The target is a putative hydrolase or acyltransferase from Alphaproteobacteria.

Target sequence: MELSYQDIGEGHPVVILHGLFGAAKNWNSIAKQMARKYRILTVDLRNHGASPWTDTMSYVEMAQDLVEFLDQRGLDKASIVGHSMGGKVAMTMALKSPERVERLVVADIAPVKYPRMAFKSYVEKLQSVDLSTVSRRSEVDPLISDVIESSAVRAFLLGNLQSTKDGLRWMVNLETLGREMDSIGGVPAIRMDAKYDGETLFIDGASSDYIQSSHHQLIRHLFPNVQFHSIADAGHWVHAEKPHDFMAALNDFLP

Starting binder: GLTEKFIKKFREIEKGTPVLFVTRVEFIEAEGLSPEEFKKQLKKLLKMVMKNFEKEVEKAIDEL

Every structure and every change in binding described here comes from prediction, not from measurement.

The first mutant is L20→A/R24→V/F27→L, all in the binder's first helix. L20 packs against target L218 and H221, and F27 against target V187 and I190. R24 lies on target M192 and hydrogen-bonds to the backbone there and at R191. Against the starting design, these swaps are predicted to leave a much poorer binder. No reliable pose emerges. Shrinking three interface side chains probably removes too much buried surface, though their shares cannot be separated.

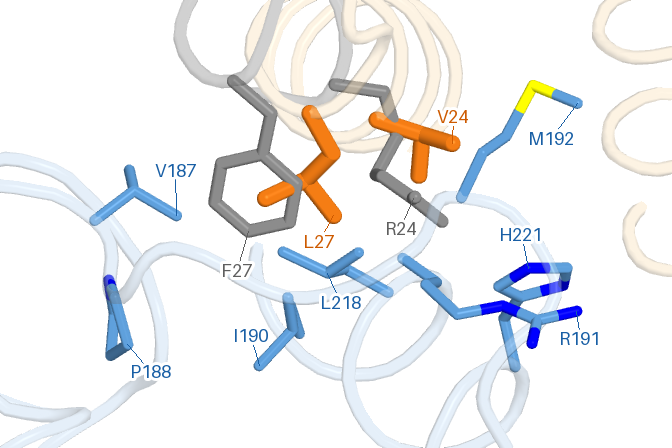
F27→L and R24→V near target V187, I190, M192 and L218, with old side chains gray, new ones orange and target residues blue. Dashes in these pictures mark polar contacts in a single prediction; the text counts only contacts that most of the models share.

E12→R/R24→T replaces a glutamate that hydrogen-bonds to target S213, along with the arginine that holds the target backbone. Set against the incumbent, still the starting design, the mutant's predicted binding is far inferior. Its placement is uncertain. Threonine may be too short to replace the arginine's contacts, but the charge reversal at 12 could also contribute.

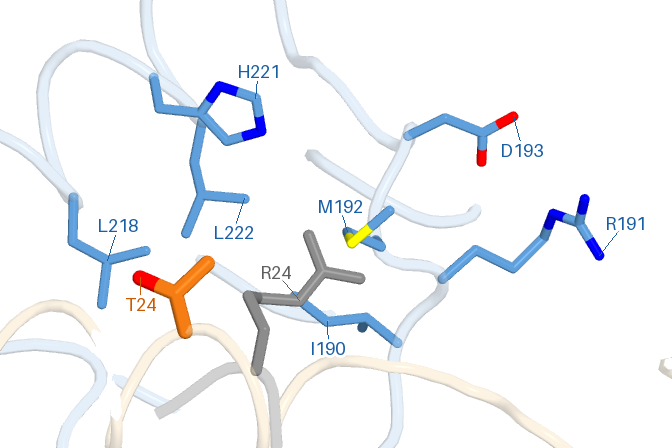
R24→T amid target R191, M192, L218 and H221.

E12→D shortens the binder's partner for target S213 by one carbon and keeps its charge. The modelled complex seems just as tightly bound, and the incumbent stays. D12 only grazes the serine, which suggests that the original hydrogen bond is worth little.

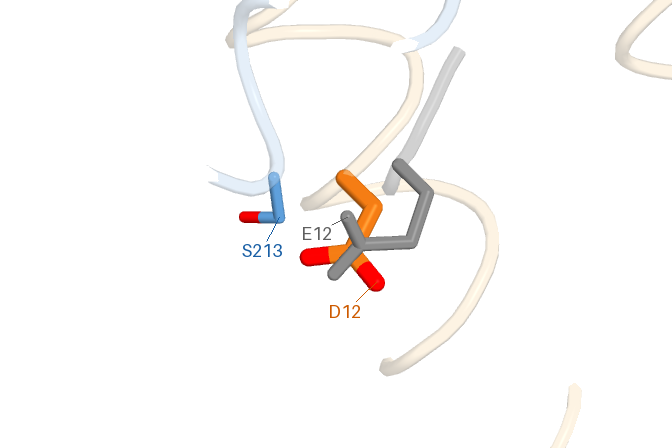
E12→D beside target S213.

R24→L exchanges the arginine bonded to the backbone of target R191 and M192 for a nonpolar side chain. This swap is predicted to make a much better binder, and the mutant becomes the incumbent. L24 gives up the hydrogen bonds, keeps the contact with M192, and adds packing against target L218 and H221. The site probably rewards filling a largely hydrophobic space more than it rewards polar bonds, which must compete with water.

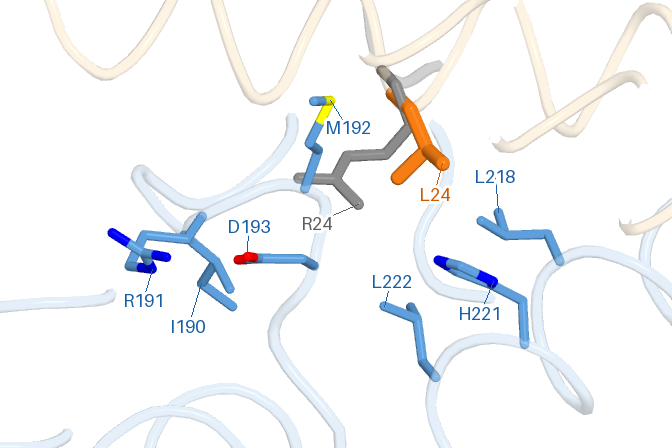
R24→L among target M192, L218, H221 and L222.

In K15→H/G16→S/L20→N, binder K15 only brushes target S214, G16 brushes S214 and Q217, and L20 rests on L218 and H221. Predicted binding is far inferior to the incumbent's, and the mutant finds no dependable pose. Asparagine is near leucine in size but polar, so it plausibly suits the surface of L218 badly. The other swaps may share the cost.

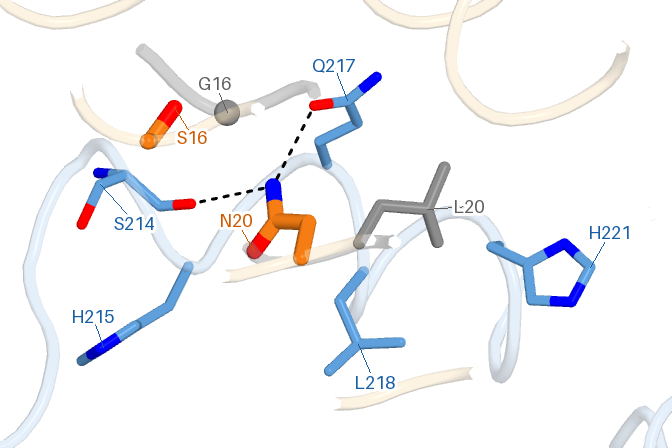
L20→N and G16→S facing target S214, Q217, L218 and H221.

F27→Q/A30→L/Q41→M alters two residues in the binder's first helix and one in its second. In the incumbent, F27 packs against target V187, I190 and L222, A30 sits on A189, and Q41 skims M192. The modelled complex seems much more loosely bound. Q27 makes only glancing contacts, and neither L30 nor M41 settles on the target. Binder L24 also loses L218 and H221, and I28 loses M192. A polar amide in the phenylalanine's hydrophobic site is a likely cause, though it is not tested alone.

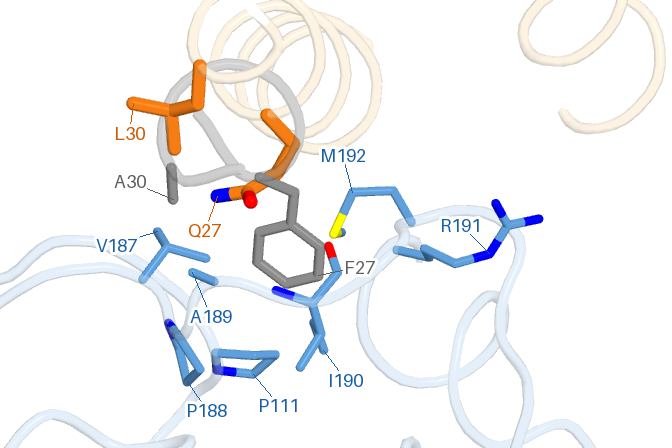
F27→Q and A30→L along target V187, P188, A189 and I190.

E12→Q/I13→R/E56→Y acts on both binder helices. E12 hydrogen-bonds to target S213, and the backbone of I13 to Q217, while E56 lies against Q217 and forms a salt bridge with R220. These swaps are predicted to leave a far poorer binder, for which no trustworthy pose is found. Removing two acids and adding an arginine may be unfavorable so near the positive R220.

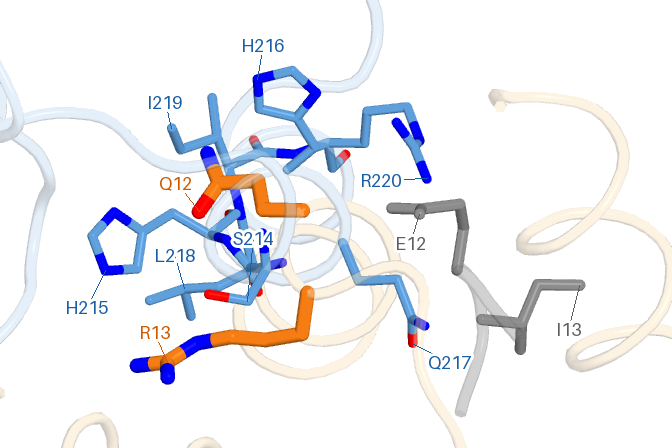
E12→Q and I13→R near target S214, Q217 and R220, with the mutant laid onto the earlier design's pose.

L20→Y puts an aromatic ring where the binder's leucine meets target L218 and H221. Compared with the incumbent, its computed binding is far inferior. Y20 keeps both contacts, adds one with Q217 and even hydrogen-bonds to H221, but binder V19 comes away from target S214. The ring may be too bulky for the helix to seat properly. Extra contacts at one residue need not improve the whole interface.

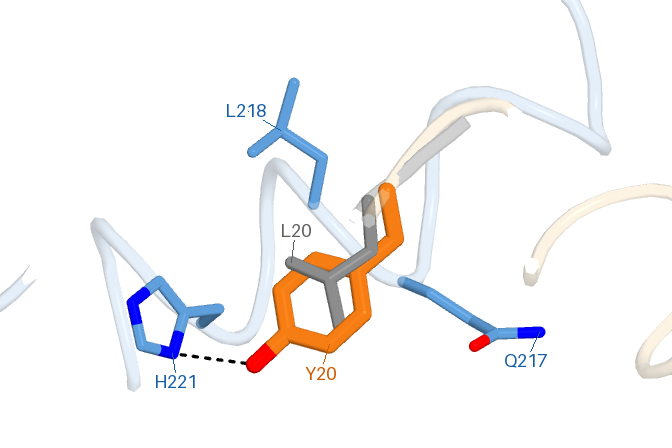
L20→Y against target Q217, L218 and H221.

G16→R/E31→W introduces two large side chains. Binder G16 lightly touches target S214 and Q217, and E31 lies along R191 and hydrogen-bonds to its backbone. The complex seems much more loosely bound in the prediction, and its arrangement is unresolved. Arginine may not fit where glycine allows a close approach, and tryptophan cannot accept a hydrogen bond as glutamate does. Either could account for the result.

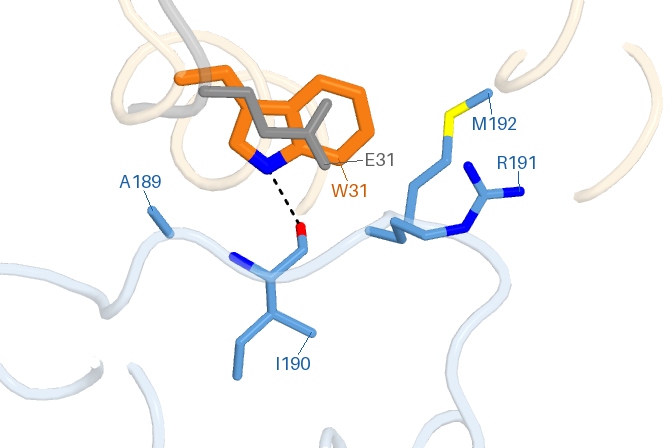
E31→W beside target A189, I190, R191 and M192.

L20→F/T23→P/L24→R changes the middle of the binder's first helix. L20 and L24 both pack on target L218 and H221, L24 also reaches M192, and T23 touches V112 and L218. The swaps are expected to leave a much poorer binder, and no credible pose results. There are several likely reasons: proline disrupts a helix, phenylalanine has nearly the bulk of tyrosine, and arginine undoes the earlier gain at 24.

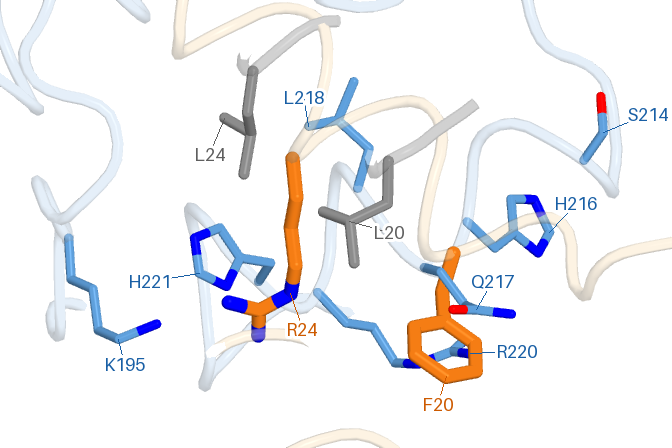
L24→R and L20→F near target Q217, L218 and H221, with the mutant laid onto the earlier design's pose.

I13→V/F27→M changes binder I13, whose backbone bonds to target Q217, and F27, which lies on V187, I190 and L222. Set against the incumbent, the mutant's predicted binding is superior, and both swaps are carried forward. V13 keeps the backbone bond. M27 packs on V187, and its backbone now hydrogen-bonds to that of I190. Binder E29 and Q41 gain contacts with target A189 and M192, respectively, while V19 loses S214 and L24 loses M192 and L218. Flexible, nonpolar methionine may let the helix settle closer to the target loop, although the valine could contribute too.

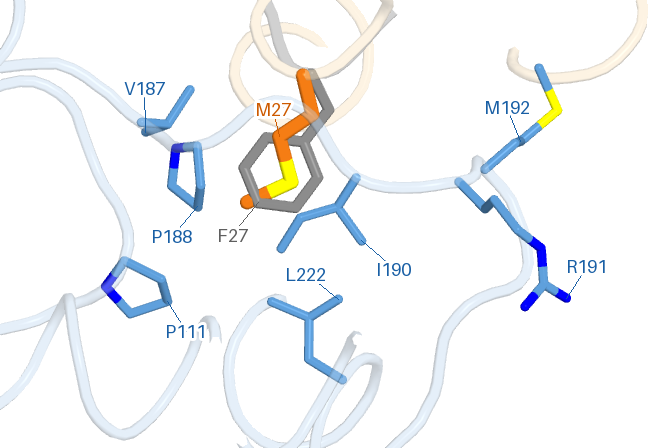
F27→M among target P111, V187, I190 and L222.

E29→R/E56→Q/K59→F alters three binder charges. E29 touches target A189, E56 packs on Q217 and pairs with R220, and K59 sits near that same arginine, like charge against like. The modelled complex seems much more loosely bound. R29 adds a hydrogen bond to the backbone of target V187, but Q56 keeps only the Q217 contact and F59 finds no lasting partner. Binder E12 and Q41 lose their contacts as well. Losing the salt bridge may outweigh any relief from removing the lysine.

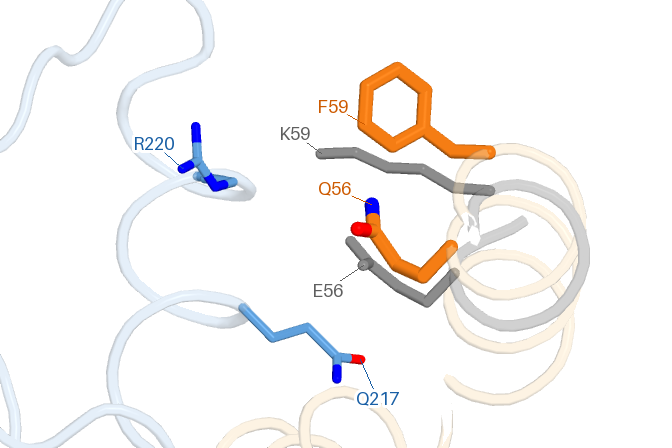
E56→Q and K59→F near target Q217 and R220.

In P18→A/E26→Q/E31→Q, binder E26 rests on target K113, while P18 and, in this incumbent, E31 have no persistent contact. Together the swaps are predicted to yield a better binder, which becomes the incumbent. Q31 packs along target A189, I190 and R191 and hydrogen-bonds to the I190 backbone. A18 stays off the target, and Q26 only skims K113 and V187. Binder K15, V19 and L24 gain contacts, while E12, E29 and Q41 lose theirs. A neutral amide may suit the target loop better than an acid, and alanine may steady the helix where proline strained it.

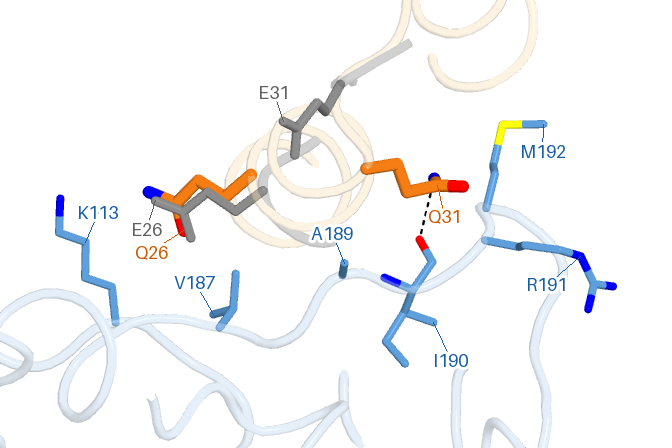
E31→Q and E26→Q near target K113, A189, I190 and R191, with the old binder laid onto the new pose.

V13→Q/V19→L/Q31→N lengthens two binder side chains and shortens a third. V13 bonds through its backbone to target Q217, V19 touches H215, and Q31 spans A189 to R191. Predicted binding is inferior to the incumbent's. Q13 adds another bond to Q217, and L19 adds contact with V112. N31 keeps the bond to the I190 backbone but packs only on A189. Its shorter reach may cost more than the other swaps return.

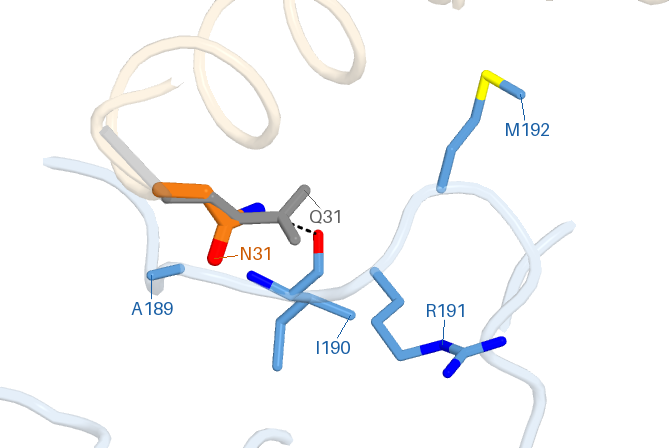
Q31→N beside target A189, I190 and R191.

T17→S/T23→S/M48→L makes three conservative swaps. Binder T17 hydrogen-bonds to target Q217, T23 touches L218, and M48, in the second helix, lies on H221. The modelled complex seems about as tightly bound, so the incumbent stands. Each new residue keeps its predecessor's contact, and binder M27 also reaches target P111. These positions appear to tolerate similar side chains.

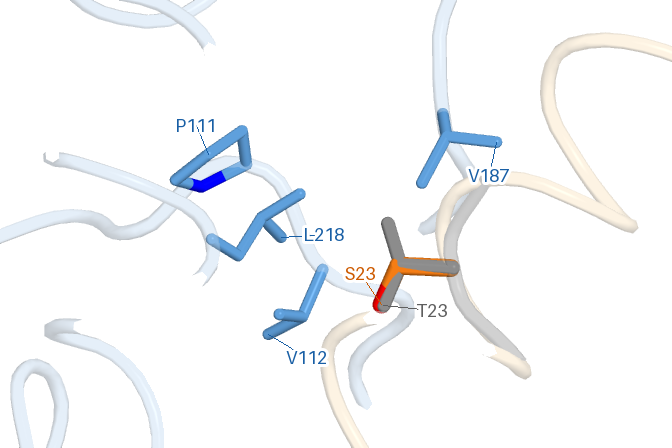
T23→S near target P111, V112, V187 and L218.

L33→H/K51→E changes a residue in the binder's loop and one in its second helix, neither in steady contact with the target. The swaps are predicted to leave binding essentially unchanged and are not kept. The new residues also stay clear of the interface. Binder V19 and Q26 gain contacts, while M27 loses its backbone bond to target I190 and Q31 its packing there. These shifts may simply cancel.

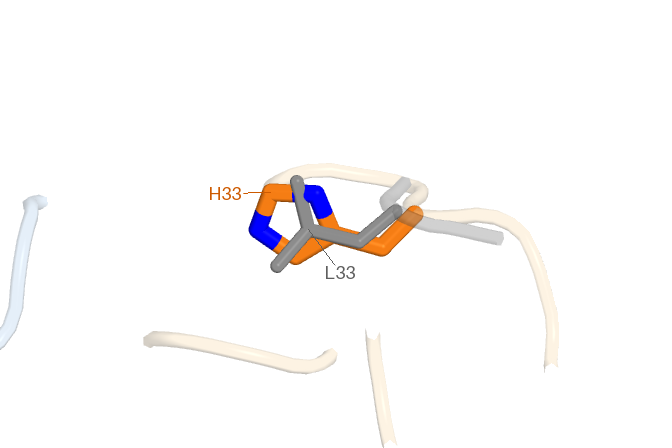
L33→H, with no target residue close enough to be drawn.

F10→L/T23→S/V25→A trims three side chains in the binder's first helix. Only T23, on target L218, has a steady contact. The mutant's computed binding is superior, and it takes over as the incumbent. S23 keeps that contact, while L10 and A25 remain off the target. Binder V19 gains target S214 and L218, and M27 gains P111, but K15 loses S214 and T17 its bond to Q217. The contacts do not clearly explain the improvement. T23→S also appeared in a neutral mutant, so better helix formation or internal packing from the other swaps is a possibility.

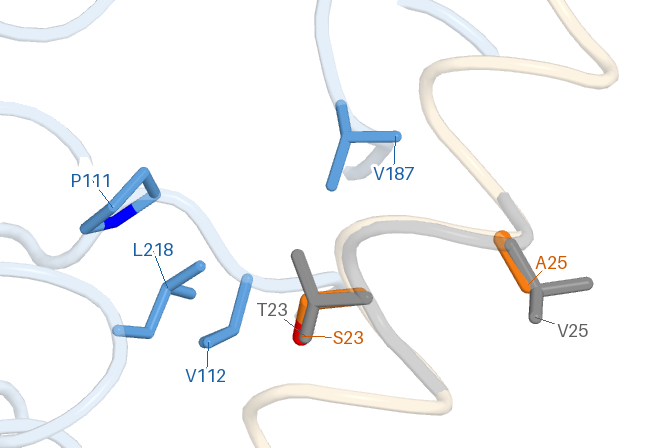
T23→S and V25→A, with target P111, V112, V187 and L218.

L24→G/Q31→H/E56→D changes binder L24, packed on target L218 and H221; Q31, lying along A189 to R191; and E56, resting on Q217. The modelled complex seems more loosely bound. G24 only grazes M192. H31 retains A189 and I190 but loses R191 and the backbone bond, while D56 hydrogen-bonds to Q217. Binder Q26 and M27 pick up packing contacts, but V13 and M27 lose their backbone bonds and S23 loses L218. Glycine probably both empties the leucine's site and weakens the helix, although its effect is not isolated.

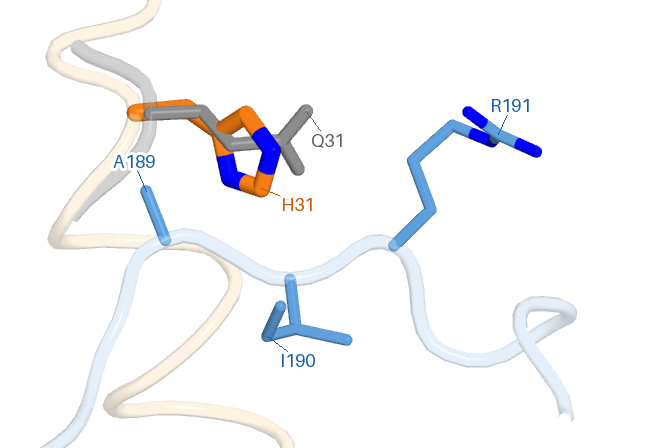
Q31→H beside target A189, I190 and R191.

The best design overall carries F10→L/I13→V/P18→A/T23→S/R24→L/V25→A/E26→Q/F27→M/E31→Q. It has a confidently modelled interface and is predicted to bind far better than the starting design.

Final binder: GLTEKFIKKLREVEKGTAVLFVSLAQMIEAQGLSPEEFKKQLKKLLKMVMKNFEKEVEKAIDEL

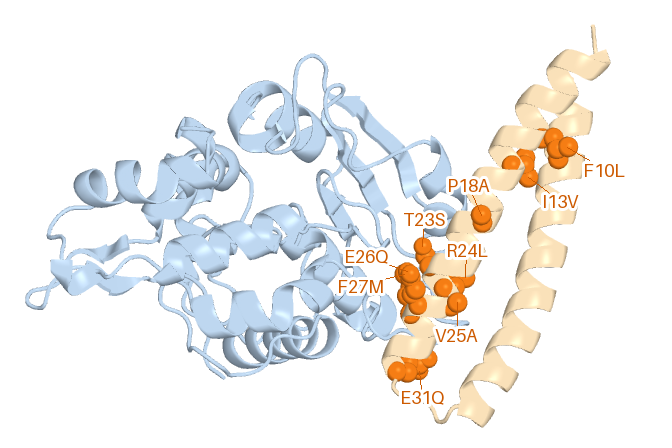
The whole final complex, with the target pale blue, the binder pale orange and side chains that differ from the start as orange spheres.

For this target, the predictions favor a binder whose first helix lays medium-sized nonpolar side chains against target L218 and H221. Leucines at binder positions 20 and 24 have the firmest support, since each comparison rests on a single swap: leucine far outperforms tyrosine at 20 and arginine at 24. V19 and a small residue at 23 flank this patch. Further along, evidence from combined swaps favors methionine at 27, among target P111, V187, I190 and L222, and glutamine at 31, long enough to lie along A189 to R191 and bond to the backbone.

Around this core, the favored design covers target M192 with I28, K44 and L45, and H221 with M48. It meets target Q217 with the backbone of V13, the amide of N52 and the side chain of E56, where an acid seems worth keeping near R220. The bond to target S213 appears dispensable. The predictions argue against an aromatic ring at 20 and, less directly, against tiny or polar residues at 20, 24 and 27, bulk at 16, proline within the contact helix, and added positive charge near R220.